A phenylalanine on a helix of bacterial uridine kinase offered a large hydrophobic surface to a binder, in a site otherwise rich in arginines and polar loops. The binder here was a helical miniprotein of 75 residues.

Target sequence: MIQSRYQAKIDTLLASGQRKLLGIVGPPGSGKSTLAQQIQQLYPQQSVVVPMDGYHLANCELARLGKAARKGAEDTFDSAGFAALIQRLKTQPTDETIYAPEFRRAIEEPIANAIPIQPQHQLIIVEGNYLLLESGHWAQLPSLLDETWYVDVGHTLRESRLIQRHIQFGRSEAAAIEWVQSTDGPNARLIEASKSRADLLFTWE

Starting binder: SEEELQAENEEMKEVILAKFEAEFPDEFADAIAALENAEDPLEGIQGVFAAVDASGNPDAKDLLNRIAQDFVYSD

Predicted starting complex, target first:
């Protein structure tokens, strides 16, 4: 469960009576998806999670662009499409359901139109790595979000958790360390540099 | 939670089964059968990692690493 000080901030957003878009930002392995889900579970009828991961470019397009090896980097998403969806959510008509895509690990692809967003959803929980970047179409997002939280997990702790996950799958410690260091989100530093632009630094404590 | 980790391991098991059956139906058949029948999905997953490492097959290694990345970096 999240600490009461964070729940109080969400209660304040909901008390406005207007739709609010809350951005949950953090590097891979920080727990940002878990946080988004915990918030949604506290407000199950009033909120919905809209993940950035649904905007991954399809694998065939990544191959066409020569970017398959860099899947997950900030330039391997349809960031303009994501920004356009967020703009639609700010002005959603009362007679419209908006549909967001969802990333499916089973096929490693996004599935269009998988997440229904209803006009009565007062809290839109937008979660993703790149919501606070200052370049490209990502730069449009901070002005569209009403509040942003960065999930602040120390770099050493996050790295240790990723290494332990690989060890659990049976890799040697040396192989797990090498894997994480060579593949730890090509943009983990880029994402961590965006931390100071968040409205709130969330900690799991 | 422990339930969440178990659900993750079950999902990872199903992805490995589907992908390896499709792309490597013969080469890893023993490890895949062990994964399918394992009481603890994590033990079966470990067996597939060991078999792929022993094989030296770069395509199988790539596939397994992409799957692992999806389940290690789950948010």
């Amino acid at each position: 469960m999240i600490q009461s000080r964070y729940q109080a901030k969400i209660d304040t957003l909901l008390a406005s009576g207007q739709r609010k878009l809350l951005g949950i930002v953090g590097p891979p392995g920080s727990g940002k998806s878990t946080l988004a889900q915990q918030i949604q579970q506290l407000y199950p009828q009033q909120s919905v999670v809209v993940p950035m991961d649904g905007y991954h470019l399809a694998n065939c397009e990544l191959a066409r662009l020569g970017k398959a090896a860099r899947k997950g980097a900030e330039d391997t998403f349809d960031s303009a499409g994501f920004a356009a969806l967020i703009q639609r959510l700010k002005t959603q008509p009362t007679d419209e359901t908006i549909y967001a895509p969802e990333f499916r690990r089973a096929i490693e692809e996004p599935i269009a139109n998988a997440i229904p967003i209803q006009p009565q959803h007062q809290l839109i929980i937008v979660e993703g790595n790149y919501l606070l970047l200052e370049s490209g179409h990502w730069a449009q997002l901070p002005s569209l979000l009403d509040e942003t939280w960065y999930v602040d997990v120390g770099h050493t702790l996050r790295e240790s958790r990723l290494i332990q996950r690989h060890i659990q799958f049976g890799r040697s410690e040396a192989a797990a360390i090498e894997w994480v260091q060579s593949t730890d989100g090509p943009n983990a530093r880029l994402i961590e540099a965006s931390k100071s632009r968040a409205d709130l630094l969330f900690t799991w404590e | 939670s422990e339930e969440e980790l178990q659900a993750e391991n079950e999902e990872m098991k199903e992805v490995i089964l589907a992908k390896f059956e499709a792309e490597f139906p013969d080469e890893f058949a023993d490890a895949i059968a062990a994964l399918e029948n394992a009481e603890d999905p994590l033990e079966g997953i470990q067996g597939v990692f060991a078999a792929v490492d022993a094989s030296g097959n770069p395509d199988a290694k790539d596939l397994l690493n992409r799957i692992a990345q999806d389940f290690v970096y789950s948010d």

All structures and effects on binding were computed with a model, and none was measured.

That phenylalanine, target F169, began among binder M12, L42, I45, Q46, F49, A68 and V72. Binder E8 and E11 formed salt bridges with target R105, while the terminal D75 reached the target's G31, K32 and S33. Each mutant was compared with the best design up to that point, the parent sequence.

The first mutant combined E11Y, F71P and D75E, and the modelled interaction got much weaker. No reliable binding pose emerged. Binder E11 and F71 had both engaged target R105, and proline, lacking a backbone NH, could have distorted helix 4, although the three changes could not be separated.

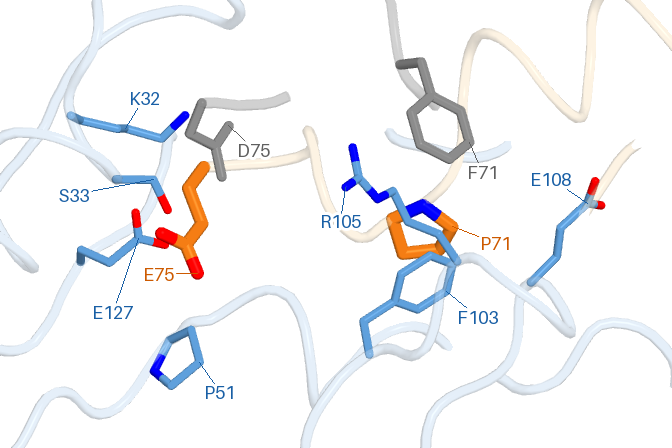
D75E and F71P laid onto the earlier pose near target K32, S33 and R105, with old side chains gray, new ones orange and target residues blue. These views use one predicted model apiece and draw its polar contacts as dashes; the discussion ignores those that don't recur across predictions.

Pairing F71P with D75R also left the modelled interaction far weaker, again without a dependable pose. The shared proline was a suspect, but both mutants also replaced the aspartate that had hydrogen-bonded to target S33.

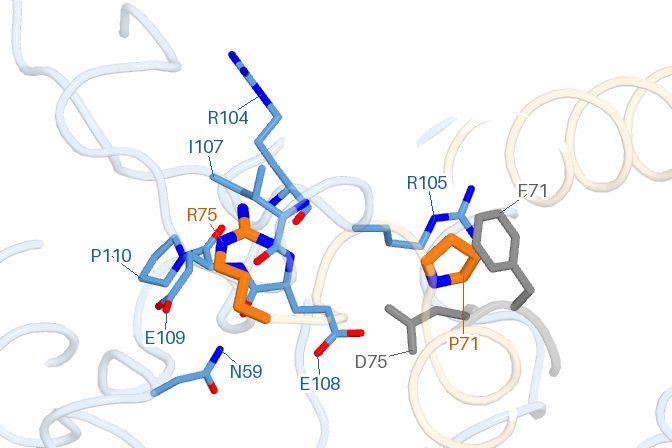
D75R and F71P laid onto the earlier pose near target R105, I107 and E108.

With E8Q, the modelled interaction stayed about the same. The binder traded a salt bridge to target R105 for a hydrogen bond to target R165, so a neutral polar group seemed adequate here. The parent sequence kept its glutamate.

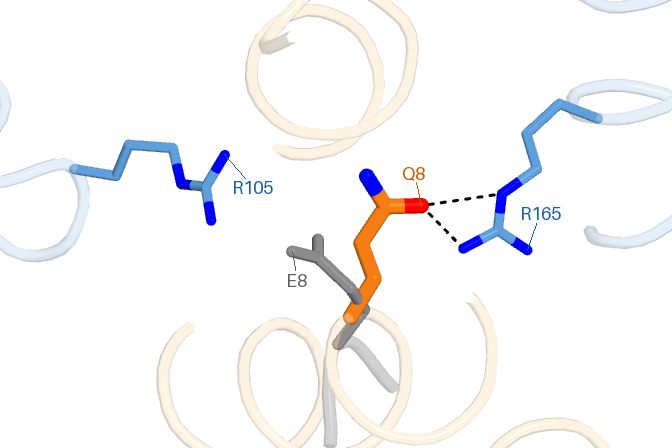
E8Q with target R105 and R165.

A68V made the modelled interaction stronger and was carried forward. Alanine had rested against target F169, whereas valine only grazed H166, F169 and R171. The benefit may have come from a shift elsewhere: binder L5 and E8 reached target Q168 and E8 formed a salt bridge with R165, although binder L42 and Q46 left F169.

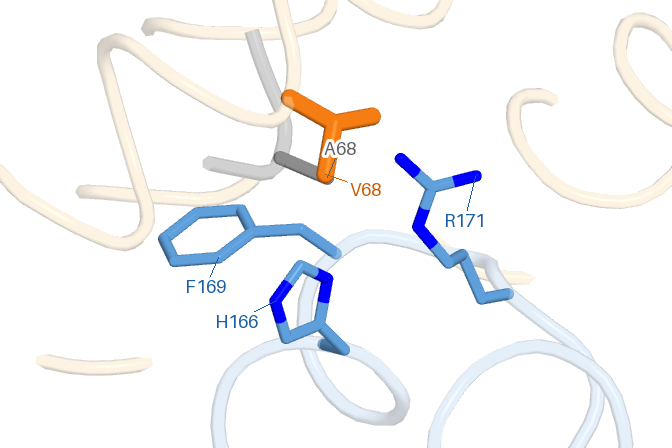
A68V with target H166, F169 and R171.

Next came Q69Y, and the modelled interaction weakened. Glutamine had lain against target W179, but tyrosine met P28, L162 and D184 in a different overall pose. Binder Y73 had occupied that patch at the start, so the new ring may have competed with it.

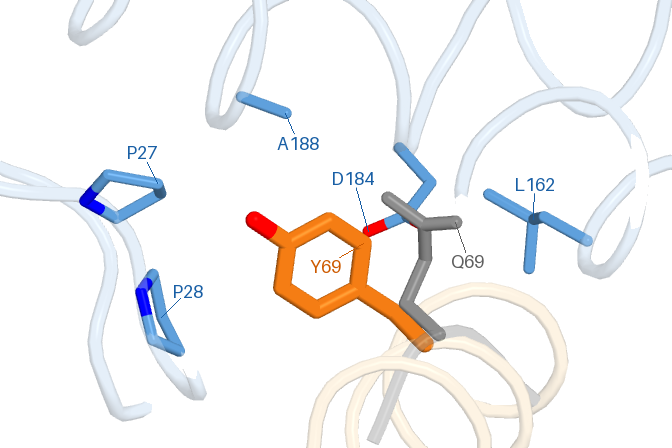
Q69Y, with the old binder laid onto the new pose, near target P28, L162 and D184.

E8L, L42I and F71Y together gave a weaker modelled interaction. Leucine 8 still touched target F169 but gave up the salt bridges to R105 and R165 and the hydrogen bond to Q168. Isoleucine 42 met target Q168, and tyrosine 71 preserved the phenylalanine's contacts. The lost polar bonds were a plausible cause, though not an isolated one.

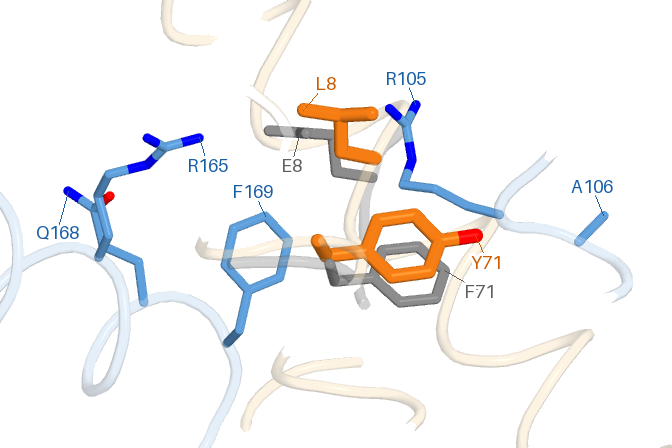
F71Y and E8L with target R105, R165 and F169.

The modelled interaction for N9L was stronger, and this mutant became the parent sequence. Asparagine had only skirted target Q168 and F169. Leucine settled against the F169 ring, and binder L5 joined it. Covering an aromatic surface with nonpolar side chains likely explained the gain.

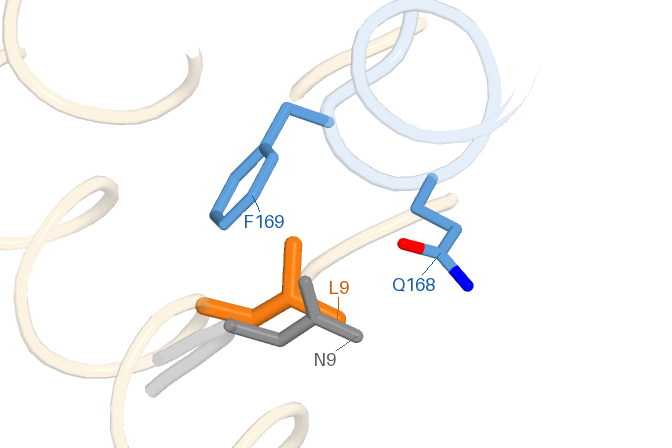
N9L with target Q168 and F169.

At the same position, L9E weakened the modelled interaction. Glutamate hardly reached target Q168, and both this position and binder L5 lost touch with F169. With asparagine and glutamate each inferior to leucine, position 9 appeared to need a hydrophobic residue.

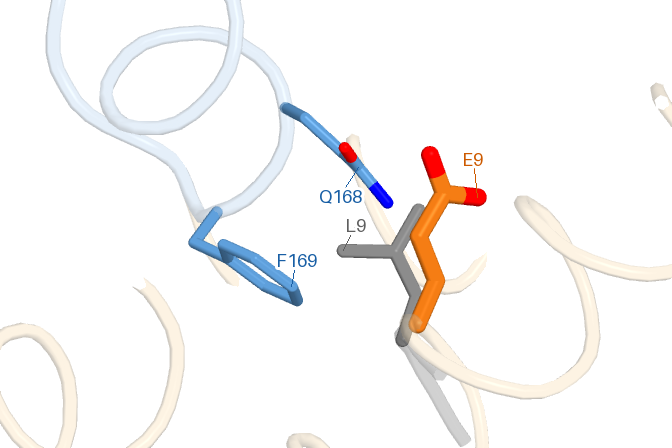
L9E with target Q168 and F169.

F49L left the modelled interaction essentially unchanged and was not kept. The smaller side chain stayed against target G170 but no longer reached R171, while binder L42 returned to F169. An aromatic ring seemed dispensable at this position.

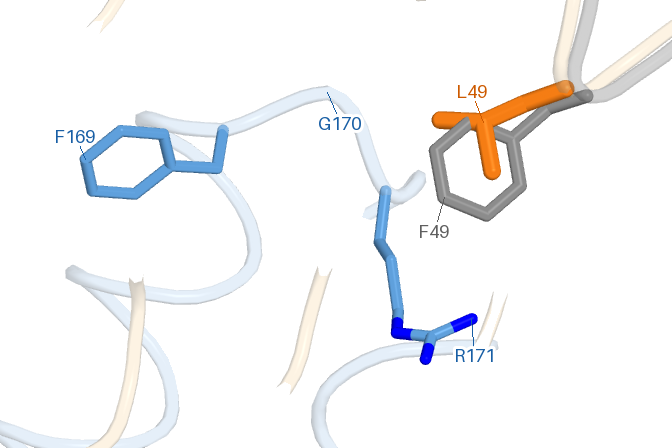
F49L with target F169, G170 and R171.

The same swap on helix 4, F71L, produced a weaker modelled interaction. Leucine kept the contact with target F169 and the backbone hydrogen bond to R165, but lost R105, as did binder E8. A flat ring can lie along an arginine side chain, which a branched leucine probably did less well.

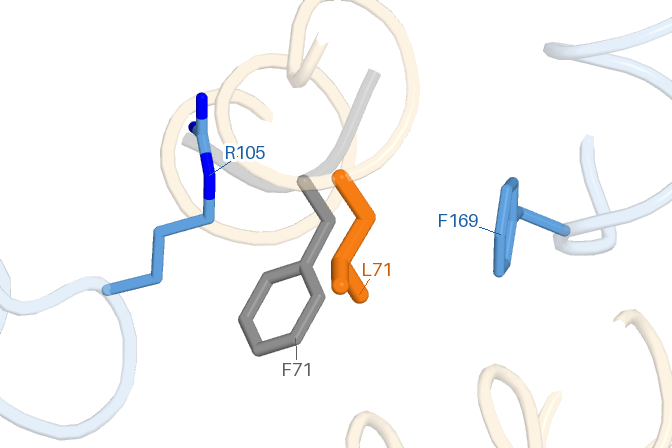
F71L with target R105 and F169.

When M12Y, I45Y and F71M were combined, the modelled interaction got weaker. Both tyrosines touched target F169, with Y12 also hydrogen-bonding to its backbone, and methionine retained the contacts of binder F71. However, binder L5 left F169 and V15 left target E108. The added bulk may have displaced helix 1, but no single change could be blamed.

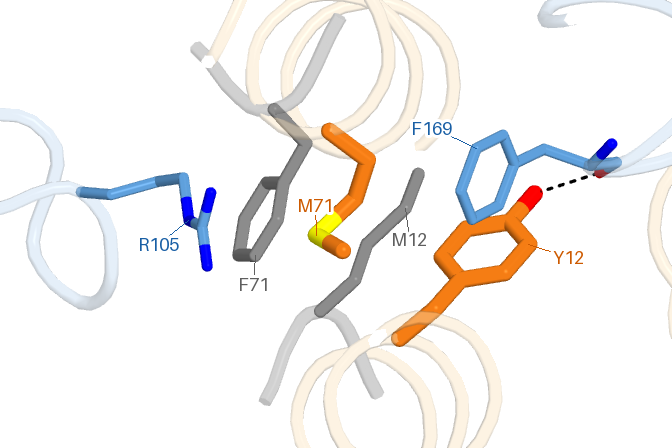
F71M and M12Y with target R105 and F169.

E14Q together with Q69Y strengthened the modelled interaction, and both entered the parent sequence. Position 14 had no lasting target contact before or after. Tyrosine 69 left target W179, hydrogen-bonded to H56 and lay against H56, K71 and G72, quite unlike its earlier placement. The new contacts were a plausible source of the gain, but Q69Y alone had been unfavorable before N9L, so its value may have depended on L9 or Q14.

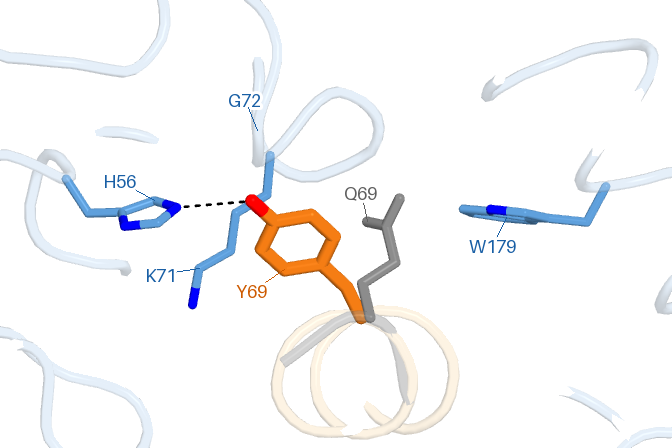
Q69Y with target H56, K71, G72 and W179.

A mutant carrying P41A, D62I and V68N showed a stronger modelled interaction, and all three changes were retained. Position 41 stayed clear of the target, while isoleucine 62 gained a nonpolar contact with the target's A68. On the binder, asparagine 68 hydrogen-bonded to target H166 and R171, which valine had only brushed. An amide suited those polar neighbors, though the credit belonged to the set.

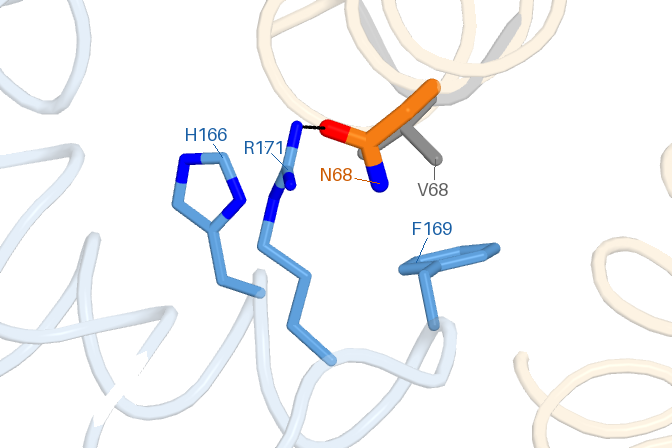
V68N with target H166, F169 and R171.

F71L was tried again in this background, and the modelled interaction once more got weaker. This time leucine touched both target R105 and F169, but the backbone hydrogen bond to R165 disappeared. The two leucine mutants lost different contacts, suggesting that the ring helped seat this whole stretch of the binder.

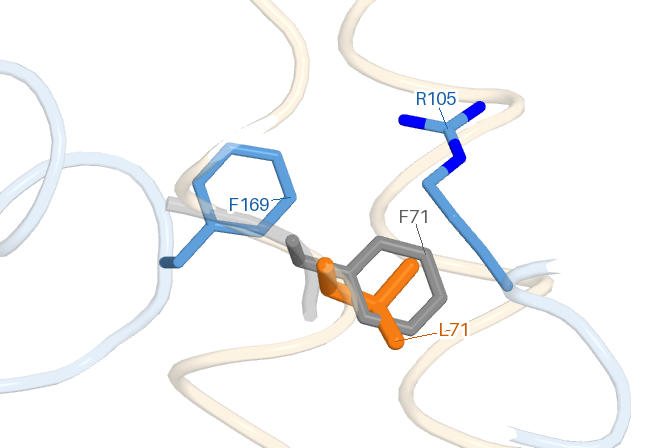
F71L with target R105 and F169.

After Q46H, the modelled interaction was much weaker. Glutamine had leaned on target G170, while histidine hydrogen-bonded to its backbone and touched S172. Farther away, the hydrogen bonds from binder N68 to target R171 and from binder Y69 to target H56 vanished, as did the salt bridge from binder K19 to target E108. The rigid ring may have gained its local bond by disturbing the wider fit.

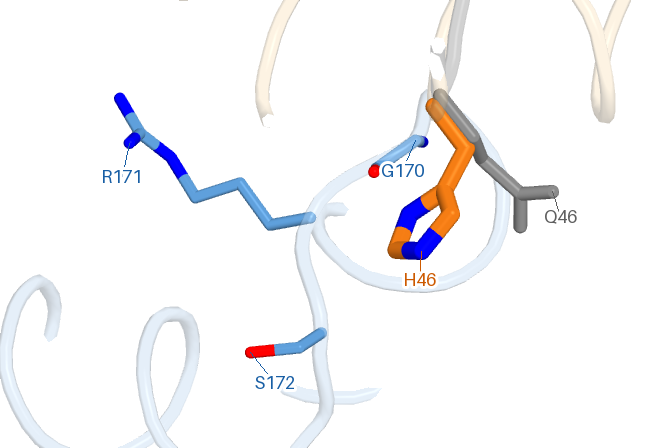
Q46H with target G170, R171 and S172.

F71Y alone made no appreciable difference to the modelled interaction, and the parent sequence stayed as it was. Tyrosine kept the contacts with target R105 and F169 and the backbone bond to R165, consistent with a preference for an aromatic ring. This also pointed toward E8L or L42I as the trouble in the earlier triple mutant.

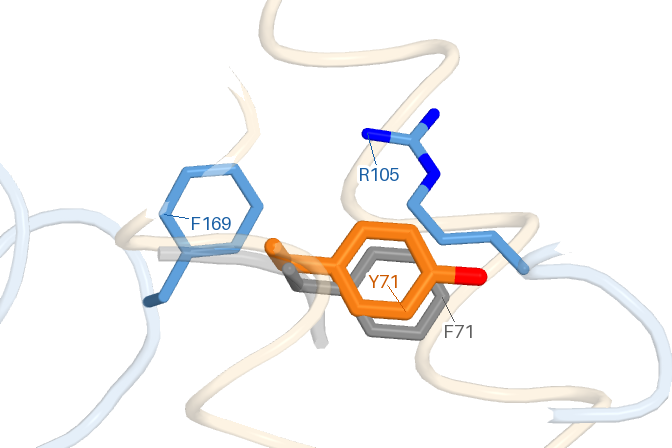
F71Y with target R105 and F169.

The best design overall carried N9L, E14Q, P41A, D62I, A68N and Q69Y. Its modelled interaction was far stronger than that of the starting binder, and its interface was predicted with confidence.

Final binder: SEEELQAELEEMKQVILAKFEAEFPDEFADAIAALENAEDALEGIQGVFAAVDASGNPDAKILLNRINYDFVYSD

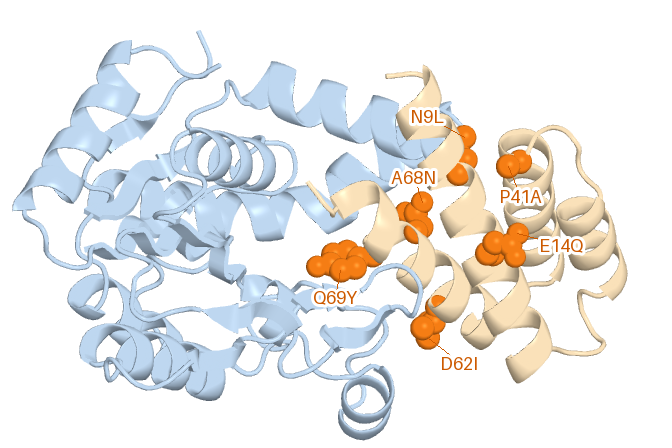
The final complex, with the target pale blue, the binder pale orange and side chains that differ from the start as orange spheres.

For this target, the predictions favored a hydrophobic cover over F169, supplied by binder L5, L9, M12, L42, F71 and V72, with leucine preferred at 9 and phenylalanine or tyrosine at 71. Around it they favored polar partners: glutamate or glutamine at binder position 8 for the target's R105 and R165, and E11 for R105. The best design also placed N68 by target H166 and R171, Y69 by H56 and I62 by A68, each gained only alongside other changes, and it kept Y73 near target P28 and D75 at the loop around K32.

The predictions disfavored polar or acidic residues at binder position 9, leucine at 71 and histidine at 46. They also argued against the combinations that stripped the polar group from position 8, added tyrosines at 12 and 45, or put proline at 71 while replacing D75.